The target was a DUF4907 domain-containing protein from Flavobacterium, possibly a single domain of it.

Target sequence: MKNQFIVVLIIVCLIGCRKEPQFSTATFQTRNGWGYTIAINKKVVIKQSIIPTVVGNQSFVTKKEALKTAAVVLRKLKRFGNPTLTKNEIDSLQITYQHE

Starting antibody Fv, with heavy and light chains each numbered sequentially: VH: DVQLQESGPSLVKPSQTLSLTCSVTGDSISGDPWSWIRKFPGNRLEYMGYVDDDGDTHYNPSLKSRISITRDTSKNQYYLDLNSVTTEDTATYYCANKPQDYWGQGTLVTVSA VL: DIVLTQSPATLSVTPGNSVSLSCRASQSVEQILHWYQQKSHESPRLLIKYAFFLDSGIPSRFSGSGSGTDFTLSINSVETEDFGMYFCQQRFSAPPTFGGGTKLEIK

Predicted starting complex, target first:
């Protein structure tokens, strides 16, 4: 049984373990809405429960908006190694949020 | 196999422009961000800026008025120009790519009268 | 700018013993924290990316842990080739910043 797990791990590494990291996104439910995670090789490296740059602790209203934002963050992380969104980038996504 | 090599003068006088070249082999510079980083005496590292795959530049605000990073994709080279240097700009200068996966050897630049 | 504070500044160790190096961020950098090694007369070498993932070719005696503001680089059974400088770097918030480094030296 122990050796079977080792063999499976080695086989998976030969098929999918290349030098390139495998990025993924997911959503999760917060108290007030939705957040997203970004993972590398299934290990979460970013967990964002609130809309970045927006005043207050507001979650994304919908799963779709969280995923749309996560896609931009993922692209920046992969391309630049820097996942930080600007206010202009958030505004261009047309995310629903409450002022005040 | 990506390799980066810095070249340029080892001595620059105050108020002059420090100009360095990074020569890249094993990958095209047109597809990735390419950066400059410096290490001061006393082991402090500073991220200076980068040029991205669209040719747009992004600079550390502390250097924004003095720094220029440019590239020549036909020579597979990118460049650092740092204007109006002082002795505080004495450092080892490195070129690097992507999230710092590949670094050049570094070149020591001394700013001295 | 996000300040990364590394401790201790110098760490003396007998080869074969294990060590841990600390990096603390002035604010959360999530997992976007990298570790570099620089030996004398060499360029920096990426060891660990995203706090946990060993870069290709890095020996398994190196490991990383932590998230948010507190990060650790561990070296099990230090070898003589491991002596040198170790730097953490964050790329979560622009500009990227580095810690002041920890010198690992022979006891």
């Amino acid at each position: 049984m122990k050796n079977q797990f080792i063999v499976v791990l080695i086989i998976v590494c030969l098929i999918g373990c290349r030098k390139e990291p495998q990025f993924s996104t997911a959503t999760f439910q917060t108290r007030n809405g939705w957040g997203y995670t970004i993972a590398i090789n299934k290990k979460v490296v970013i967990k964002q429960s609130i809309i970045p740059t927006v005043v207050g602790n507001q979650s994304f209203v919908t799963k779709k908006e969280a995923l749309k934002t996560a896609a931009v963050v993922l692209r920046k992380l992969k391309r630049f190694g820097n996942p930080t969104l600007t206010k202009n980038e958030i505004d261009s996504l047309q995310i629903t949020y409450q002022h005040e | 196999d990506v390799q980066l090599q810095e070249s340029g003068p080892s001595l620059v006088k105050p108020s002059q422009t420090l100009s360095l070249t990074c020569s890249v082999t094993g990958d095209s510079i047109s597809g990735d961000p390419w950066s400059w980083i410096r290490k001061f005496p006393g082991n402090r590292l500073e991220y200076m800026g980068y040029v991205d795959d669209d040719g747009d530049t992004h600079y550390n605000p502390s250097l924004k008025s003095r720094i220029s990073i440019t590239r020549d994709t036909s020579k597979n080279q990118y460049y650092l120009d740092l204007n109006s240097v002082t002795t505080e700009d004495t450092a080892t200068y490195y070129c690097a790519n992507k999230p710092q996966d590949y670094w050049g050897q570094g070149t020591l630049v001394t700013v001295s009268a | 700018d996000i300040v990364l504070t590394q401790s201790p500044a110098t760490l003396s160790v007998t080869p074969g013993n294990s060590v841990s190096l600390s990096c603390r961020a002035s604010q959360s950098v999530e997992q976007i924290l990298h570790w570099y090694q620089q030996k004398s007369h060499e360029s920096p070498r990426l060891l660990i990316k995203y706090a946990f993932f060993l870069d290709s070719g890095i020996p398994s005696r190196f490991s990383g842990s932590g998230s948010g503001t507190d990060f650790t680089l561990s070296i099990n059974s230090v070898e003589t080739e491991d002596f040198g400088m170790y730097f953490c770097q964050q790329r979560f918030s622009a500009p990227p910043t580095f810690g002041g480094g920890t010198k690992l030296e022979i006891k």

Every structure and every effect on binding reported here came from computation, not experiment.

## Mutant 1

Changing R to A at light position 91, in CDR-L3, was predicted to be unfavorable for binding. In the parent, here the starting design, the arginine hydrogen-bonded to the backbone of target F80. Alanine has neither the reach nor the donor groups for that bond, and the mutant could not be placed reliably on the target.

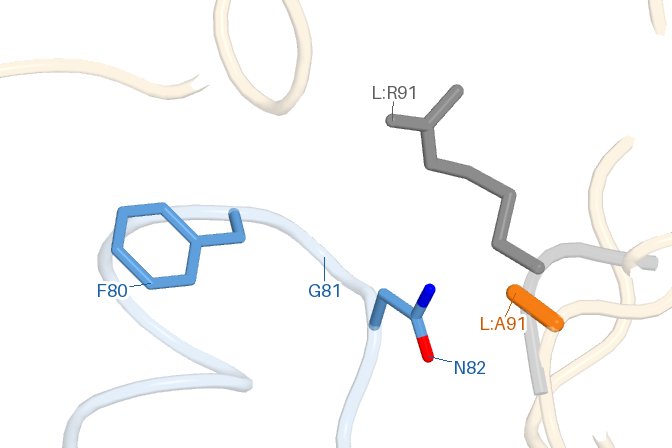
Light R to A at position 91 near target F80, G81 and N82, with the old side chain gray, the new one orange and target residues blue. In every panel, a dashed line is a polar contact in that particular model; the text goes by what most predictions agree on, which may be fewer bonds.

## Mutant 2

With Y to E at light position 50 and R to I at light position 91, the binder was predicted to hold the target less firmly. Light Y50, in CDR-L2, had rested against the hydrophobic target residues I40 and L77. Glutamate probably suited that surface poorly, and isoleucine could not replace the arginine's hydrogen bond. The modelled arrangement was uncertain, and the two effects could not be separated.

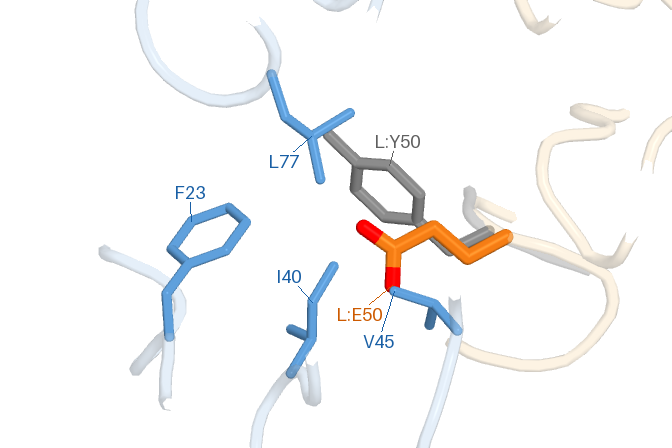
Light Y to E at position 50, overlaid on the parent's pose, with target F23, I40, V45 and L77.

## Mutant 3

The mutant with Y to N at light position 50 behaved in the model as a compromised binder. Again no dependable pose emerged. Since even an uncharged replacement fell short, the likely loss was the broad ring that had covered target I40 and L77.

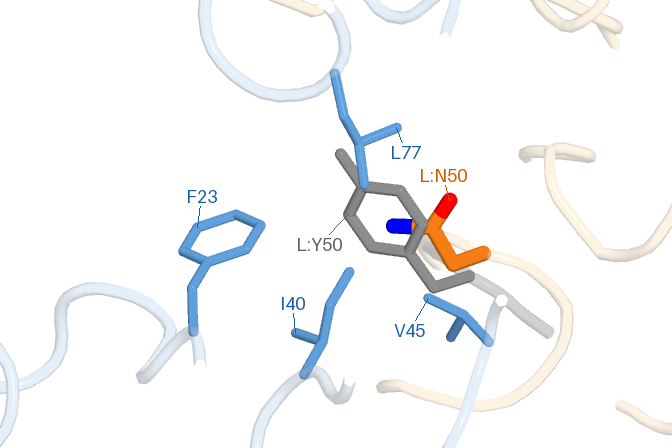
Light Y to N at position 50, with target F23, I40, V45 and L77.

## Mutant 4

With F to Q at light position 53, in CDR-L2, predicted binding underperformed the parent's. The phenylalanine had lain against target I40 and N41, whereas the mutant's placement was unresolved. A polar amide may have been a poor substitute for that nonpolar surface.

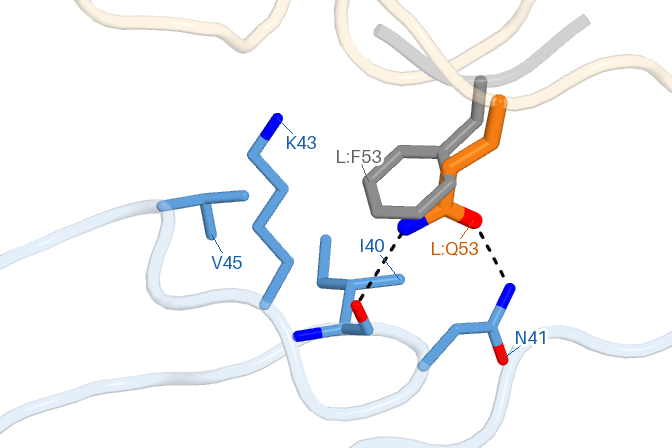
Light F to Q at position 53, with target I40, N41, K43 and V45.

## Mutant 5

Changing E to Q at light position 30, in CDR-L1, was computed to be favorable. Glutamine kept the glutamate's hydrogen bond to the backbone of target K47 and added packing against I46 and K47. A neutral amide of the same length is easier to shield from water, which may have let it settle closer to the strand. This mutant became the parent.

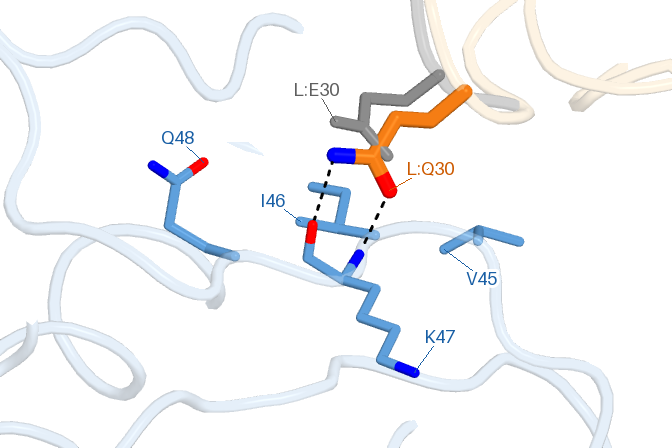
Light E to Q at position 30, with target V45, I46, K47 and Q48.

## Mutant 6

With D to W at heavy position 53 and Q to D at light position 30, the modelled binder held the target less firmly. In CDR-H2, tryptophan lay against target R79 but gave up the aspartate's salt bridge to it. The shorter light D30 still met target I46 but lost both the packing and the hydrogen bond at K47. Heavy D52 also left target F80, and a bond the parent made from light R91 to the target G81 backbone disappeared. Either mutation could have been responsible.

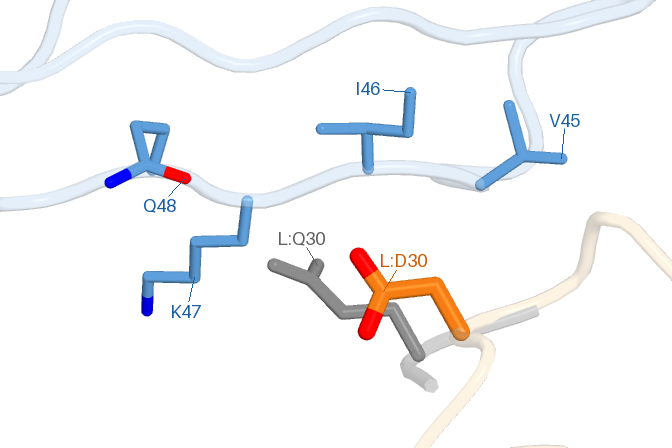
Light Q to D at position 30, with target V45, I46, K47 and Q48.

## Mutant 7

The mutant with Q to K at light position 30 was predicted to be a poorer binder. Lysine only grazed target V45 and K47 and made no backbone hydrogen bond, perhaps because it lacked the amide and brought a like charge near K47. Elsewhere, light Y50 gained target F23, light F53 traded target I40 and K43 for P21, and light R91 lost its bond to target G81.

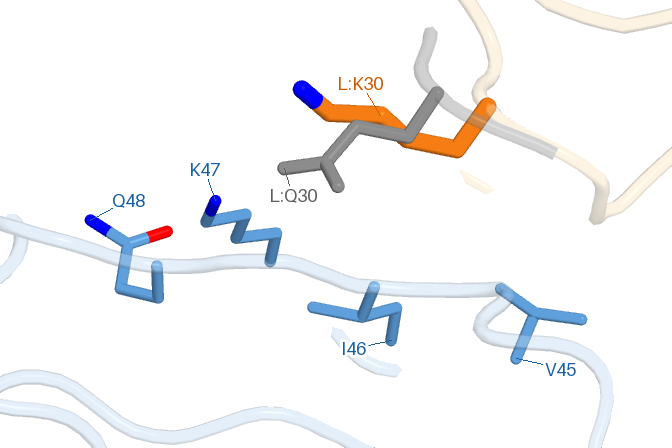
Light Q to K at position 30, with target V45, I46, K47 and Q48.

## Mutant 8

With Q to V at light position 30, computed binding fell far below the parent's. No trustworthy pose was obtained. Short, branched valine cannot hydrogen-bond through its side chain to the target K47 backbone. Taken together, the substitutions here suggested a need for both glutamine's length and its neutral polar tip.

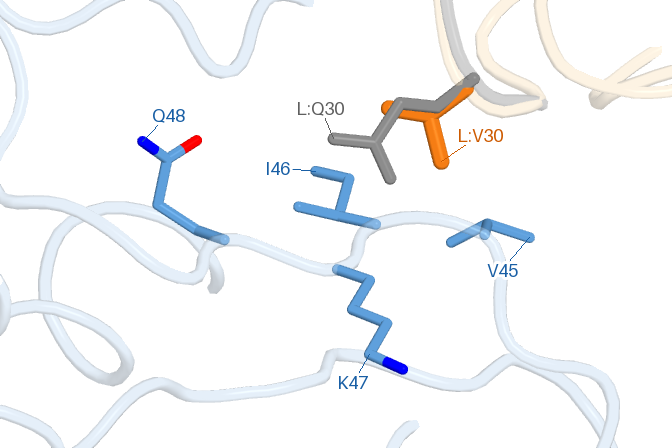
Light Q to V at position 30, overlaid on the parent's pose, with target V45, I46, K47 and Q48.

## Mutant 9

Changing D to Y at heavy position 52, in CDR-H2, had essentially no predicted effect on binding. Tyrosine contacted target F80, as aspartate had, while the heavy D53 salt bridge to target R79 and the light R91 bond to target G81 were lost. The ring may have offset those losses, or they may have mattered little. The parent was retained.

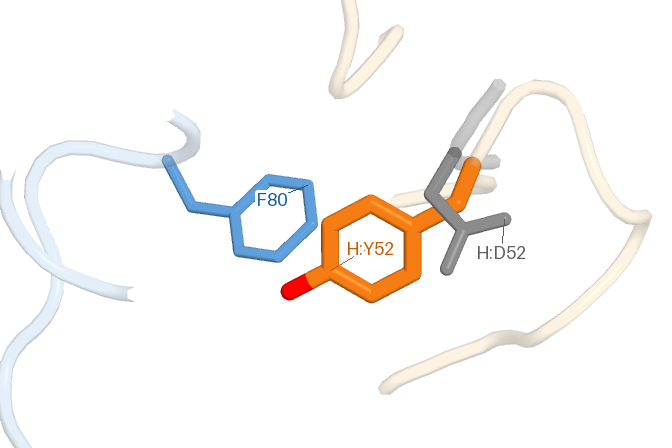
Heavy D to Y at position 52, with target F80.

## Mutant 10

With F to L at light position 53, the binder was expected to hold the target more firmly. The phenylalanine had contacted target I40, N41 and K43 in this parent. Leucine instead sat against target P21, and neighboring light F52 picked up target I40. A smaller side chain that was still hydrophobic seemed to let the loop fit better. The mutation was carried forward.

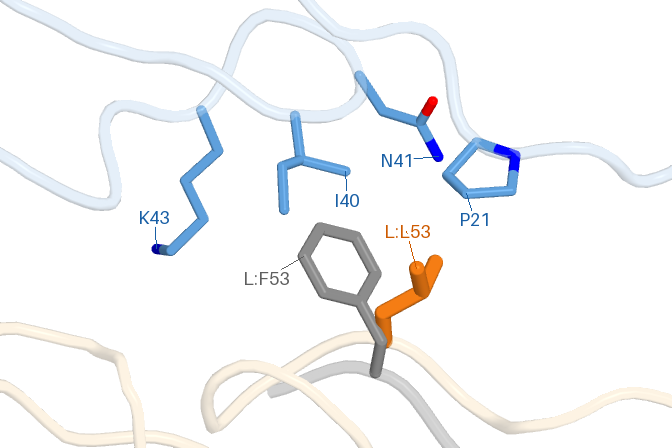
Light F to L at position 53, with target P21, I40, N41 and K43.

## Mutant 11

The mutant with F to G at light position 52, in CDR-L2, behaved as a weaker binder in the prediction. The ring had covered target I40 and K43, while glycine kept no consistent contact. Removing the side chain probably exposed that patch and may also have loosened the loop.

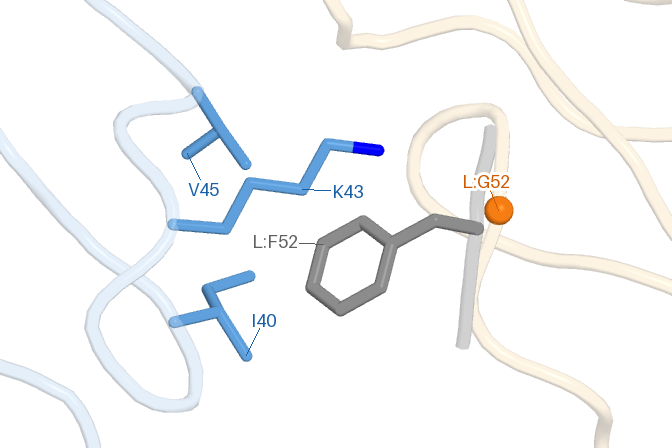
Light F to G at position 52, with target I40, K43 and V45.

## Mutant 12

With P to I at heavy position 99, in CDR-H3, predicted binding roughly paralleled the parent's. Both residues only brushed target F80 and G81, so there was apparently little to gain or lose. Proline stayed.

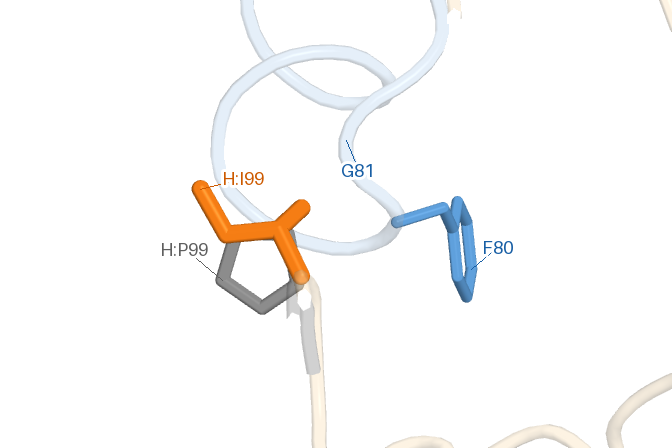
Heavy P to I at position 99, with target F80 and G81.

## Mutant 13

Changing L to Q at light position 53 was predicted to be strongly unfavorable. Leucine's packing against target P21 gave way to glancing contacts with P21, I40 and N41. Glutamine had now fallen short of both phenylalanine and leucine, suggesting that this position needed nonpolar character more than an aromatic ring.

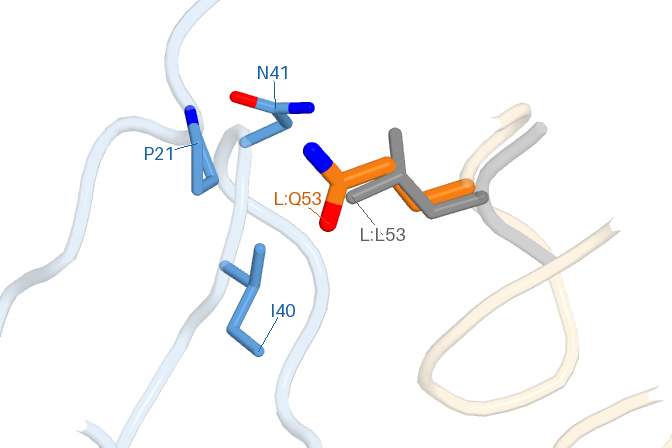
Light L to Q at position 53, with target P21, I40 and N41.

## Mutant 14

With F to W at light position 92 and A to L at light position 94, both in CDR-L3, the modelled binder gripped the target more firmly. Tryptophan kept the contact with target P83 and the main-chain hydrogen bond to T84, and its larger ring also reached I46. Leucine packed against target N82 and T84, where alanine had only skimmed N82. Both plausibly buried more surface, but neither was tested alone. The double mutant became the parent.

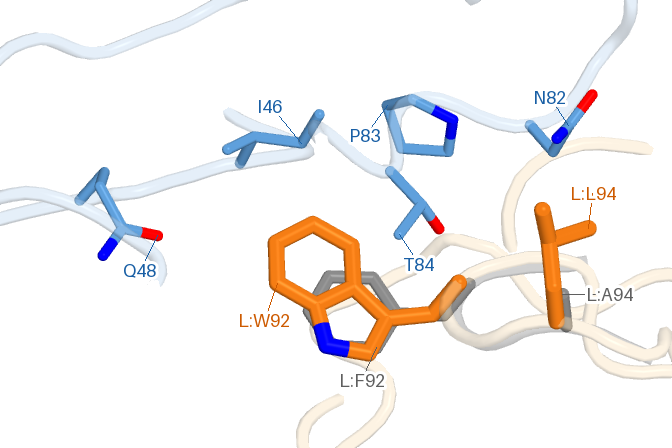
Light F to W at position 92 and A to L at position 94, with target I46, Q48, N82, P83 and T84.

## Mutant 15

The mutant with P to V at heavy position 33 and R to M at light position 91 was computed to bind about as well as the parent. In CDR-H1, valine preserved proline's contact with target F80. Methionine lost the arginine's bonds to the target F80 and G81 backbone, but still lay against G81 and made a main-chain hydrogen bond to N82. Given the earlier alanine and isoleucine mutants, a long, unbranched side chain may have mattered more than charge, though the accompanying mutation left this uncertain. Neither change was kept.

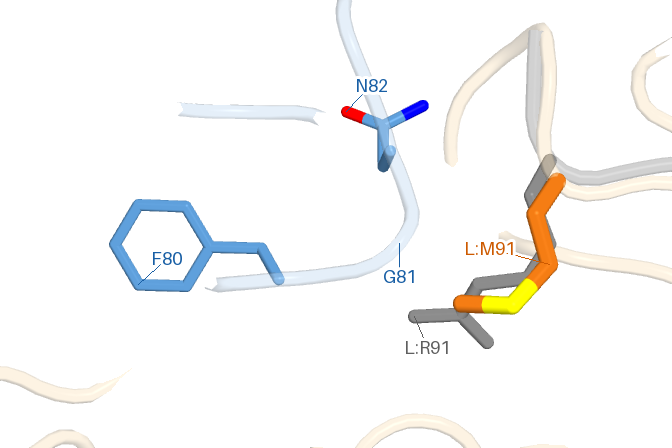
Light R to M at position 91, with target F80, G81 and N82.

## The best design and what the target favored

The best design was mutant 14, with four light-chain mutations: E to Q at position 30, F to L at 53, F to W at 92 and A to L at 94. It was predicted to bind far better than the starting design, with moderate confidence in the modelled interface.

Best design: VH: DVQLQESGPSLVKPSQTLSLTCSVTGDSISGDPWSWIRKFPGNRLEYMGYVDDDGDTHYNPSLKSRISITRDTSKNQYYLDLNSVTTEDTATYYCANKPQDYWGQGTLVTVSA VL: DIVLTQSPATLSVTPGNSVSLSCRASQSVQQILHWYQQKSHESPRLLIKYAFLLDSGIPSRFSGSGSGTDFTLSINSVETEDFGMYFCQQRWSLPPTFGGGTKLEIK

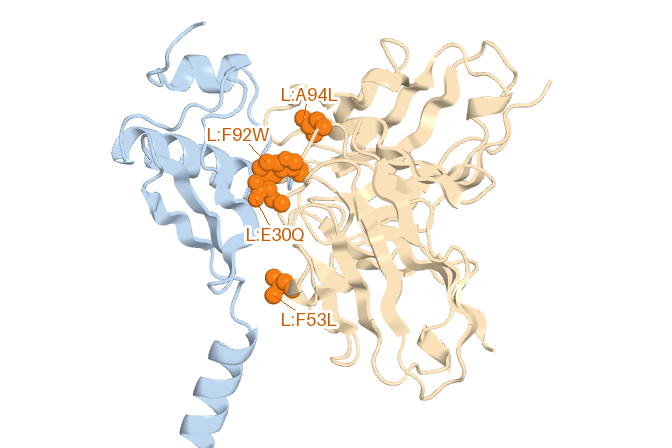
The whole complex, with the target pale blue, the binder pale orange and side chains that differ from the start as orange spheres.

The predictions favored an interface carried mainly by the light chain. Along the target's V45 to K47 strand, they preferred glutamine at light position 30, beside a backbone pairing from light Q31 and nonpolar packing from light I32. The target surface formed by P21, I40, K43 and L77 suited rings at light positions 50 and 52 and leucine at 53. The target's F80 to T84 stretch suited a long side chain at light position 91 and the bulky hydrophobic pair of light W92 and L94.

The heavy chain contacted target F80 through P33 and Y50 and formed a salt bridge from D53 to target R79, but no mutant with a heavy-chain change brought a predicted gain. The predictions argued against charged or short residues at light position 30, small polar or acidic ones at 50, glycine at 52, glutamine at 53 and alanine at 91.